# Designing a minibinder against a MerR regulator

The binder covers a largely helical surface of a DNA-binding transcriptional regulator of the MerR family. This surface combines arginines and a tyrosine with small polar residues and an acidic edge. The binder, 85 residues long, faces it with two helices and the loop between them.

Target sequence: MRIGELATRTGASVRSIRYYESQGLLEANRTSSGQRVFDARAVERVALIRRLLDAGLGSRAILDVLPCLTDPTLRTPYLARRLGEERARILAEADQLTRTAAALERVIVDLAAVPEKIPSDRQGIEP

Starting binder: HRELSRRERRRALRELREDGRNFFRDQIGGKRLRSPYLRRRVRNDFRGFVEFFIRDARIRSPRDRELIRRHADRALEEFEEAAAR

A model of the two together, with the target as the first chain:
């Protein structure tokens, strides 16, 4: 299929599909005139890319699992390991954000220690 | 390298904004952009896309490339603000 049909069937823009190809996430054959042609498996590949983006993976993390996307014999163990590593990275960043929020709460509490006219000492929600 | 004409420049900026919006939408998948983590990842991916756009649109002049980058940064801020609401 041509790139316009692939875009329609997947909901991705044509420029995004060219970008994915340029990053090695997607393969295209060329016609004798140089036009991109994709097989039916390209629809599944773009759908997978979009699901991983929706899960919060960036293009770089998706690229890191590329060997599993191009070689089914490596798909399960390599993909699971790489996704597990990305999940661990996300959890570590979530933990850092939690610590940042706690630090900000201490600043807010310190500011609330200034005398007030109204009893509003119950601030925020307990974690 | 040859600079773009005024008409060509206007077309490139229009394409950048349209394609950039579509790329941005694909990156966030309908989510609201309220997480600093997601914002940072989307911003990095978007800047990579802009460099690809420059190459794919065959924009050669350093002056025109810088113009595209400045407008892309502005567009990204607008897209982020819309997605944060």
């Amino acid at each position: 299929m041509r790139i316009g049909e692939l875009a329609t069937r997947t909901g991705a823009s044509v420029r995004s599909i060219r970008y994915y190809e340029s990053q090695g996430l997607l393969e295209a054959n060329r016609t004798s005139s140089g036009q991109r042609v994709f097989d039916a498996r390209a629809v599944e590949r773009v759908a997978l890319i979009r699901r991983l983006l929706d899960a919060g993976l960036g293009s770089r993390a998706i690229l890191d699992v590329l060997p599993c996307l191009t070689d089914p014999t490596l798909r399960t163990p390599y993909l699971a390991r790489r996704l597990g590593e990305e999940r661990a990275r996300i959890l570590a960043e979530a933990d850092q954000l939690t610590r940042t929020a706690a630090a900000l709460e201490r600043v807010i509490v310190d500011l609330a220690a200034v005398p007030e006219k109204i009893p509003s000492d119950r601030q925020g929600i307990e974690p | 390298h040859r600079e773009l004409s005024r008409r060509e420049r206007r077309r490139a900026l229009r394409e950048l904004r349209e394609d950039g919006r579509n790329f941005f939408r694909d990156q966030i998948g309908g989510k609201r952009l309220r997480s600093p983590y997601l914002r940072r990842r989307v911003r990095n991916d978007f800047r990579g896309f802009v460099e690809f756009f420059i190459r794919d649109a065959r924009i050669r002049s350093p002056r025109d490339r810088e113009l595209i980058r400045r407008h892309a940064d502005r567009a990204l801020e607008e897209f982020e603000e819309a997605a944060a609401r």

All structures here are modelled, and every verdict on binding is a prediction drawn from them, not a measurement. Each mutant is compared with the parent, the best design up to that point. Substitutions are always in the binder.

## Mutant 1

What follows from G to N at position 29 together with F to W at position 53? The loop glycine grazes target D54, and the helix 2 phenylalanine rests against target R15.

Predicted binding is about the same, so the parent stays. N29 hydrogen-bonds to D54 and W53 keeps the R15 contact, but binder K31 loses its salt bridge to D54. Gains and losses may cancel.

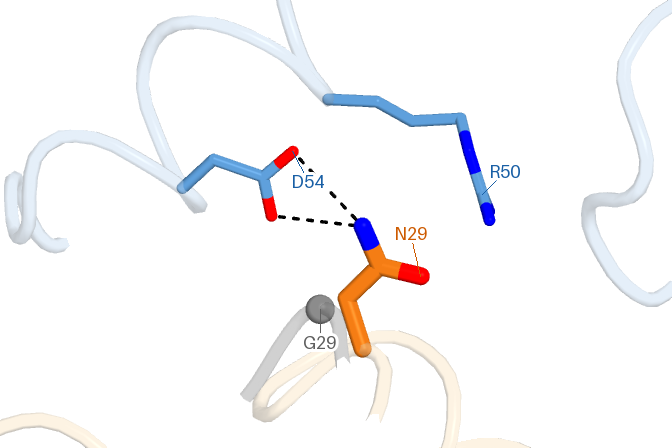
G to N at position 29 near target R50 and D54, with the old side chain gray, the new one orange and target residues blue. In every panel, a dashed line is a polar contact in that particular model; the text counts only contacts that most of the models share.

## Mutant 2

How does D to T at position 26 fare? This helix 1 aspartate hydrogen-bonds to target S16 and forms a salt bridge with target R50.

The mutant comes out ahead in the prediction and becomes the parent. T26 hydrogen-bonds to R50 and lies against it, while binder N22 gains contacts along target G11 to S13. Threonine's hydroxyl and methyl offer both polar and nonpolar contact, which may suit this spot better than a charge.

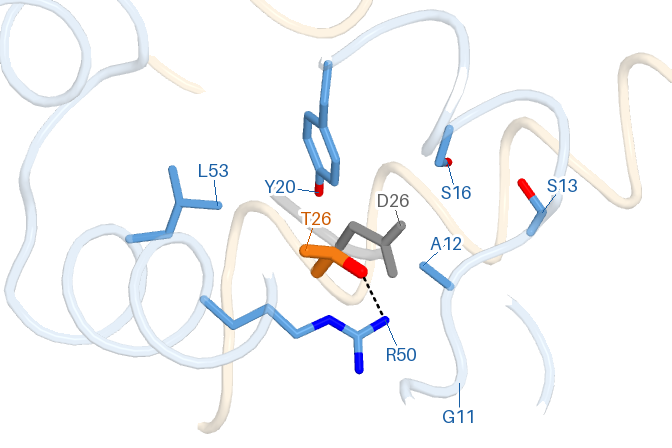
D to T at position 26, with target G11 to S13, S16 and R50.

## Mutant 3

What does F to R at position 52 do? The helix 2 ring nestles among target R15, R18, Y19 and S22.

Predicted binding is far weaker, and the substitution is dropped. The model cannot place this mutant reliably, so its contacts are unknown. Losing the ring and bringing positive charge toward the target's arginines are both plausible causes.

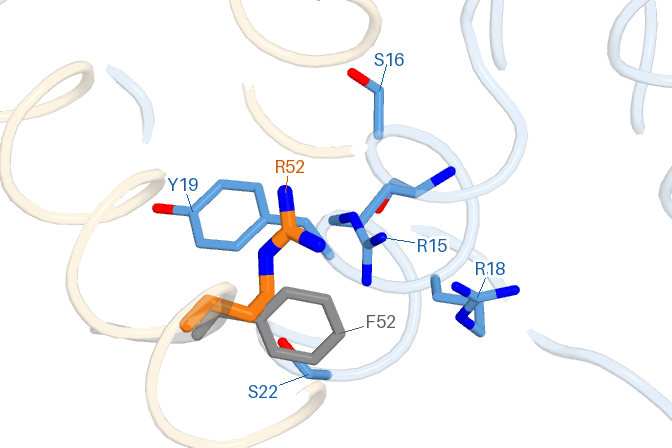
F to R at position 52, superimposed on the parent's pose, with target R15, R18, Y19 and S22.

## Mutant 4

What about N to E at position 22 with D to E at position 45? In helix 1, N22 touches target G11 to S13, partly through backbone hydrogen bonds. In helix 2, D45 hydrogen-bonds to target S59.

Predicted affinity increases, and both are carried forward. E22 forms a salt bridge with target R50 and hydrogen-bonds to S13 and S16, while E45 reaches G58 and the S59 backbone. Glutamate's reach probably helps, even as the binder's salt bridge from R40 to target E93 is lost, but neither substitution can be credited alone.

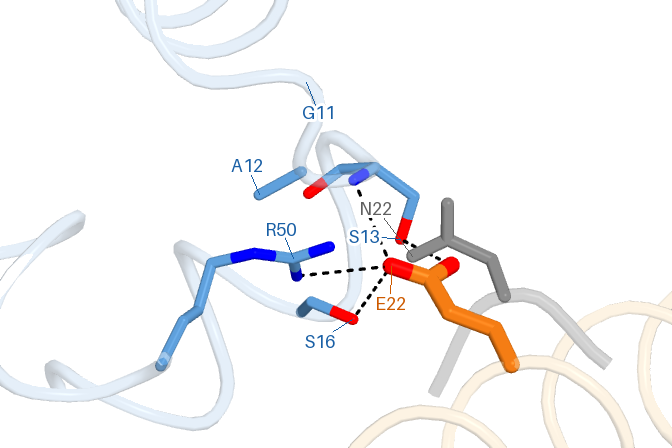
N to E at position 22, with target S13, S16 and R50.

## Mutant 5

What is the effect of Q to M at position 27? This helix 1 glutamine only brushes target L53.

The substitution is predicted to boost binding and joins the parent. M27 touches target L53 and D54 only lightly, and binder E45 gains a hydrogen bond to target Y19. A nonpolar side chain may suit the neighboring leucine, though such slight contact explains little.

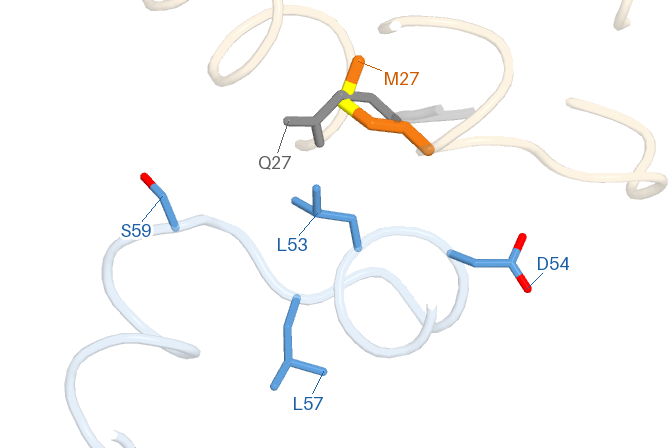
Q to M at position 27, with target L53 and D54.

## Mutant 6

How do F to L at position 23 and Y to R at position 37 fare together? F23 in helix 1 leans on target Y19, and Y37 in helix 2 on target E93.

The prediction hardly moves, and neither is kept. R37 forms salt bridges with target E86 and E93 but sits near the like-charged R89. L23 only skims Y19, and binder T26 loses its hydrogen bond to target R50. These changes may offset one another.

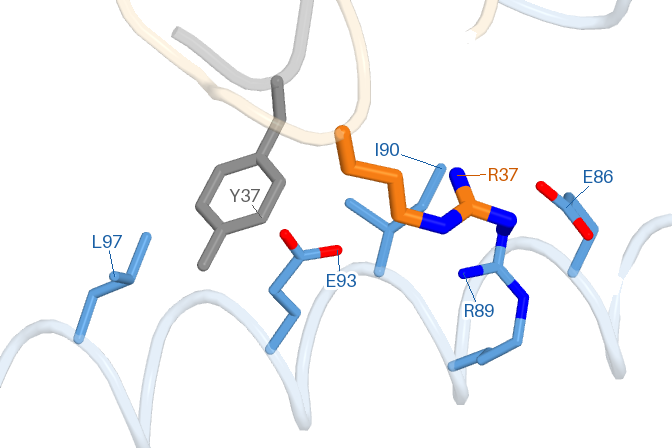
Y to R at position 37, with target E86, R89 and E93.

## Mutant 7

What comes of L to R at position 38? This helix 2 leucine has no lasting contact with the target.

Predicted affinity is essentially unchanged, so the parent stands. R38 hydrogen-bonds to the backbone of target D54, a bond that may do little more than replace one to water.

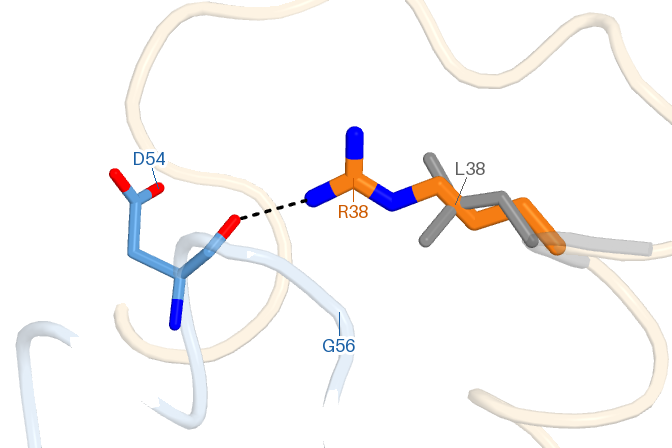
L to R at position 38, with target D54 and G56.

## Mutant 8

How does F to W at position 52 compare? The parent's phenylalanine contacts target R15, R18, Y19 and S22.

This mutant is predicted to bind far more weakly and is set aside. W52 keeps those neighbors and adds a hydrogen bond to S22. However, binder E45 loses its bond to target Y19, and binder D56 no longer lies against target R18. Taken with the arginine result, this suggests a site closely matched to phenylalanine's size and shape.

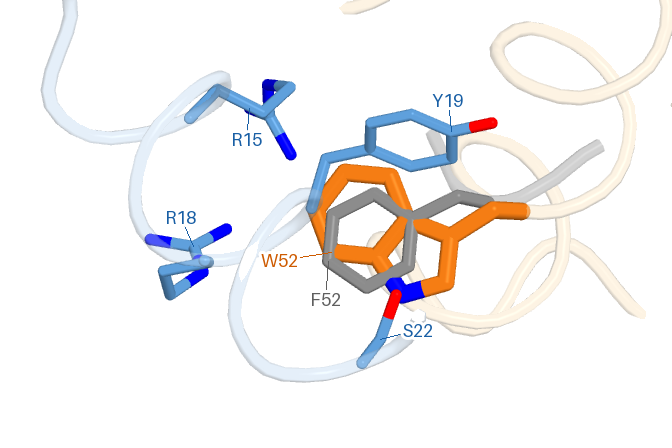
F to W at position 52, with target R15, R18, Y19 and S22.

## Mutant 9

What happens when Y to R at position 37 accompanies L to R at position 38? Y37 rests on target E93, while L38 has no steady partner.

The pair finishes level with the parent in the prediction and is not retained. R37 forms a salt bridge with E93. R38 bonds to the target's D54 backbone as binder K31 lets go of it, so one donor may simply replace another.

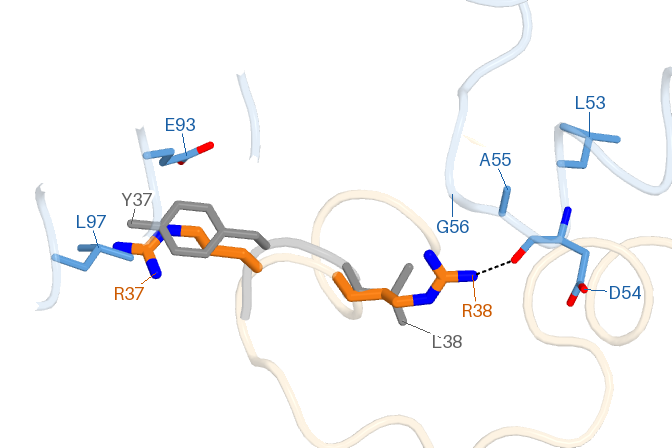
Y to R at position 37 and L to R at position 38, with target D54 and E93.

## Mutant 10

And Y to R at position 37 alone? The tyrosine again starts against target E93.

Predicted binding holds steady, and the parent remains. This time R37 makes no persistent target contact. Since outcomes are similar with or without its salt bridges, this position probably contributes little.

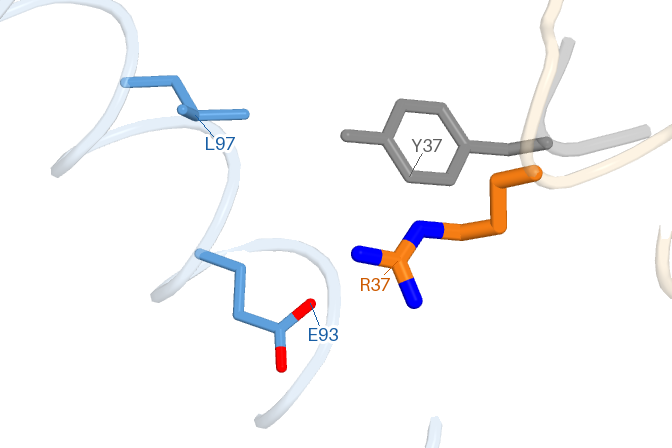
Y to R at position 37, with target E93 and L97.

## Mutant 11

What results from I to M at position 28 with F to I at position 49? I28 in helix 1 grazes target D54, and F49 in helix 2 lies against target R15 and Y19.

The mutant comes out far behind in the prediction, and both are discarded. M28 still just grazes D54, while I49 keeps Y19 but loses R15. Binder F23 also leaves target Y19, and binder T26 loses its bond to target R50. The missing ring is the likelier cause, although neither substitution is tested alone.

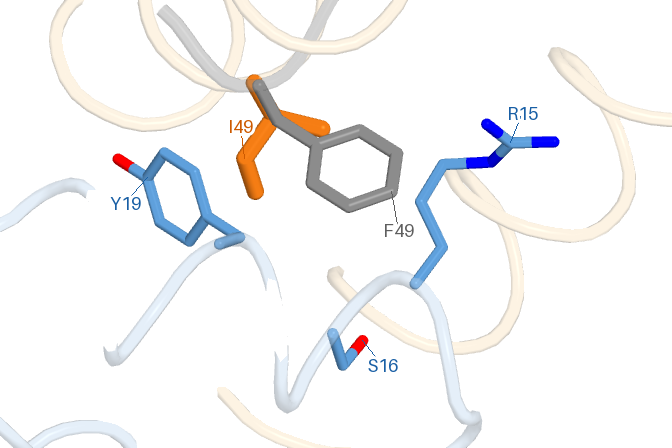
F to I at position 49, with target R15, S16 and Y19.

## Mutant 12

What does N to E at position 44 bring? This helix 2 asparagine makes no sustained target contact.

Predicted affinity stays about where it is, and so does the parent. E44 finds no partner either, so its charge is probably too distant to matter.

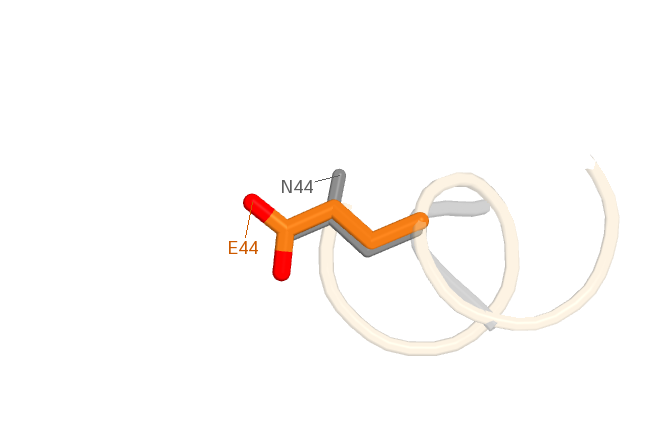
N to E at position 44, with no target residue near enough to draw.

## Mutant 13

How does D to Q at position 19 turn out? The helix 1 aspartate sits against target R15 and forms a salt bridge with it.

The substitution is predicted to diminish binding and is not kept. Q19 still touches R15 and hydrogen-bonds to it, but a neutral amide is apparently a poor replacement for the negative charge.

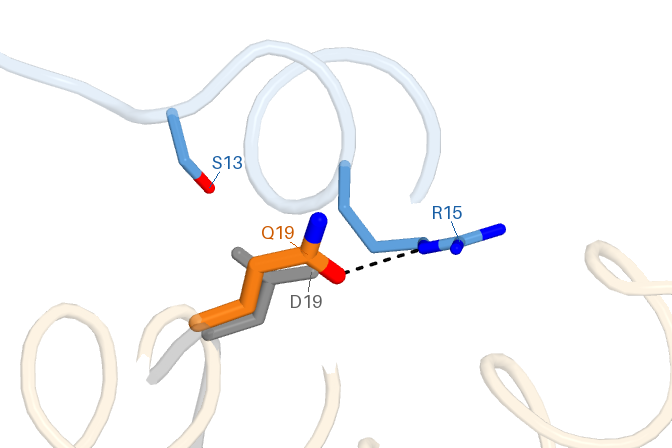
D to Q at position 19, with target S13 and R15.

## Mutant 14

What about D to S at position 19? The parent's aspartate again pairs with target R15.

Predicted binding is weaker, so the aspartate stays. S19 touches R15 without a salt bridge. With both a longer and a shorter neutral residue falling behind, charge seems to matter more than size.

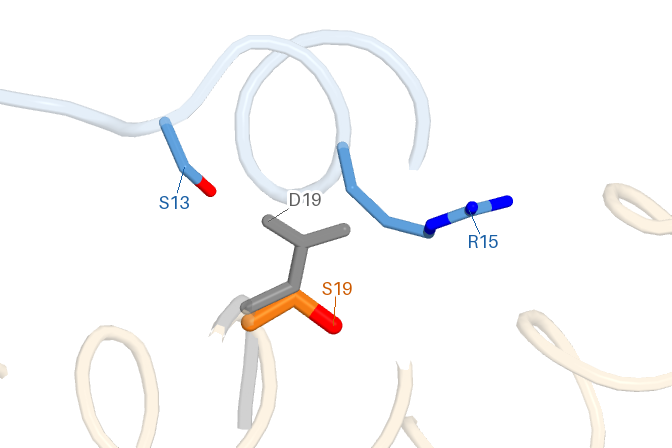
D to S at position 19, with target S13 and R15.

## Mutant 15

What follows from E to A at position 45? The glutamate hydrogen-bonds to target Y19 and S59, including the S59 backbone, and rests against G58.

Predicted affinity decreases, and E45 is retained. A45 holds no steady target contact, presumably because it is too short and its side chain cannot accept hydrogen bonds.

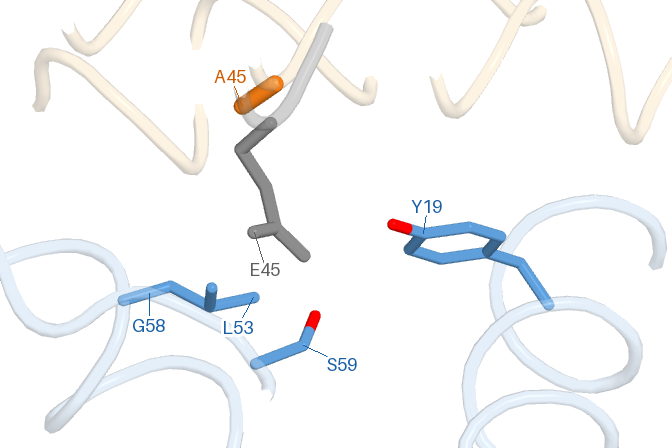
E to A at position 45, with target Y19, G58 and S59.

## Mutant 16

What is the effect of E to Q at position 15? This helix 1 glutamate forms a salt bridge with target R15.

The prediction shows no clear difference, leaving the parent in place. Q15 only brushes the arginine. Binder D19 and D56 also pair with R15, which may make this bridge dispensable.

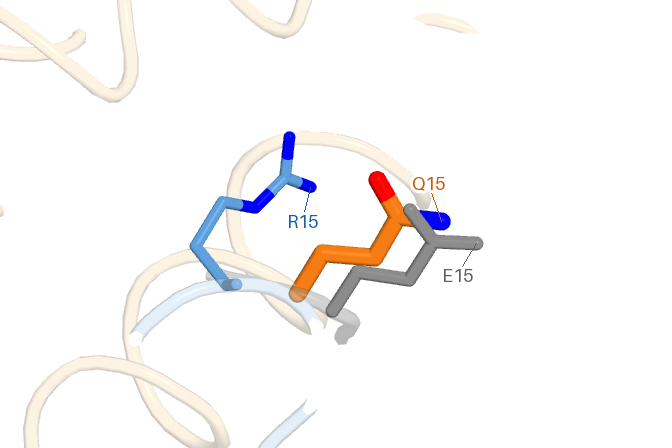
E to Q at position 15, with target R15.

## What this target wants

The best design is mutant 5, carrying E22, T26, M27 and E45. It is predicted to bind far more tightly than the starting binder, with a confidently modelled interface.

Final binder: HRELSRRERRRALRELREDGREFFRTMIGGKRLRSPYLRRRVRNEFRGFVEFFIRDARIRSPRDRELIRRHADRALEEFEEAAAR

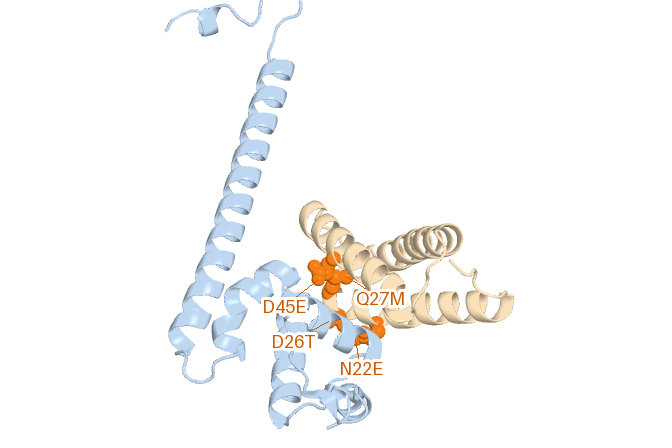
The final complex, with the target pale blue, the binder pale orange and side chains that differ from the start as orange spheres.

The predictions favor an aromatic center against target R15, R18 and Y19: phenylalanine at binder position 52 and probably at 49, supported by F23 and F53. Around it they favor acidic residues, with binder D19 meeting target R15 and E45 bonding to target Y19 and S59. Binder D56 pairs with target R15 and R18, though it is never varied. Near target R50 and L53, they favor threonine at binder position 26 and methionine at 27, alongside E22, which is tested only in a pair.

They disfavor arginine or tryptophan at binder position 52, neutral residues at 19, alanine at 45 and probably isoleucine at 49. The substitutions tried at 15, 37, 38 and 44 make little predicted difference, even when they add hydrogen bonds or salt bridges.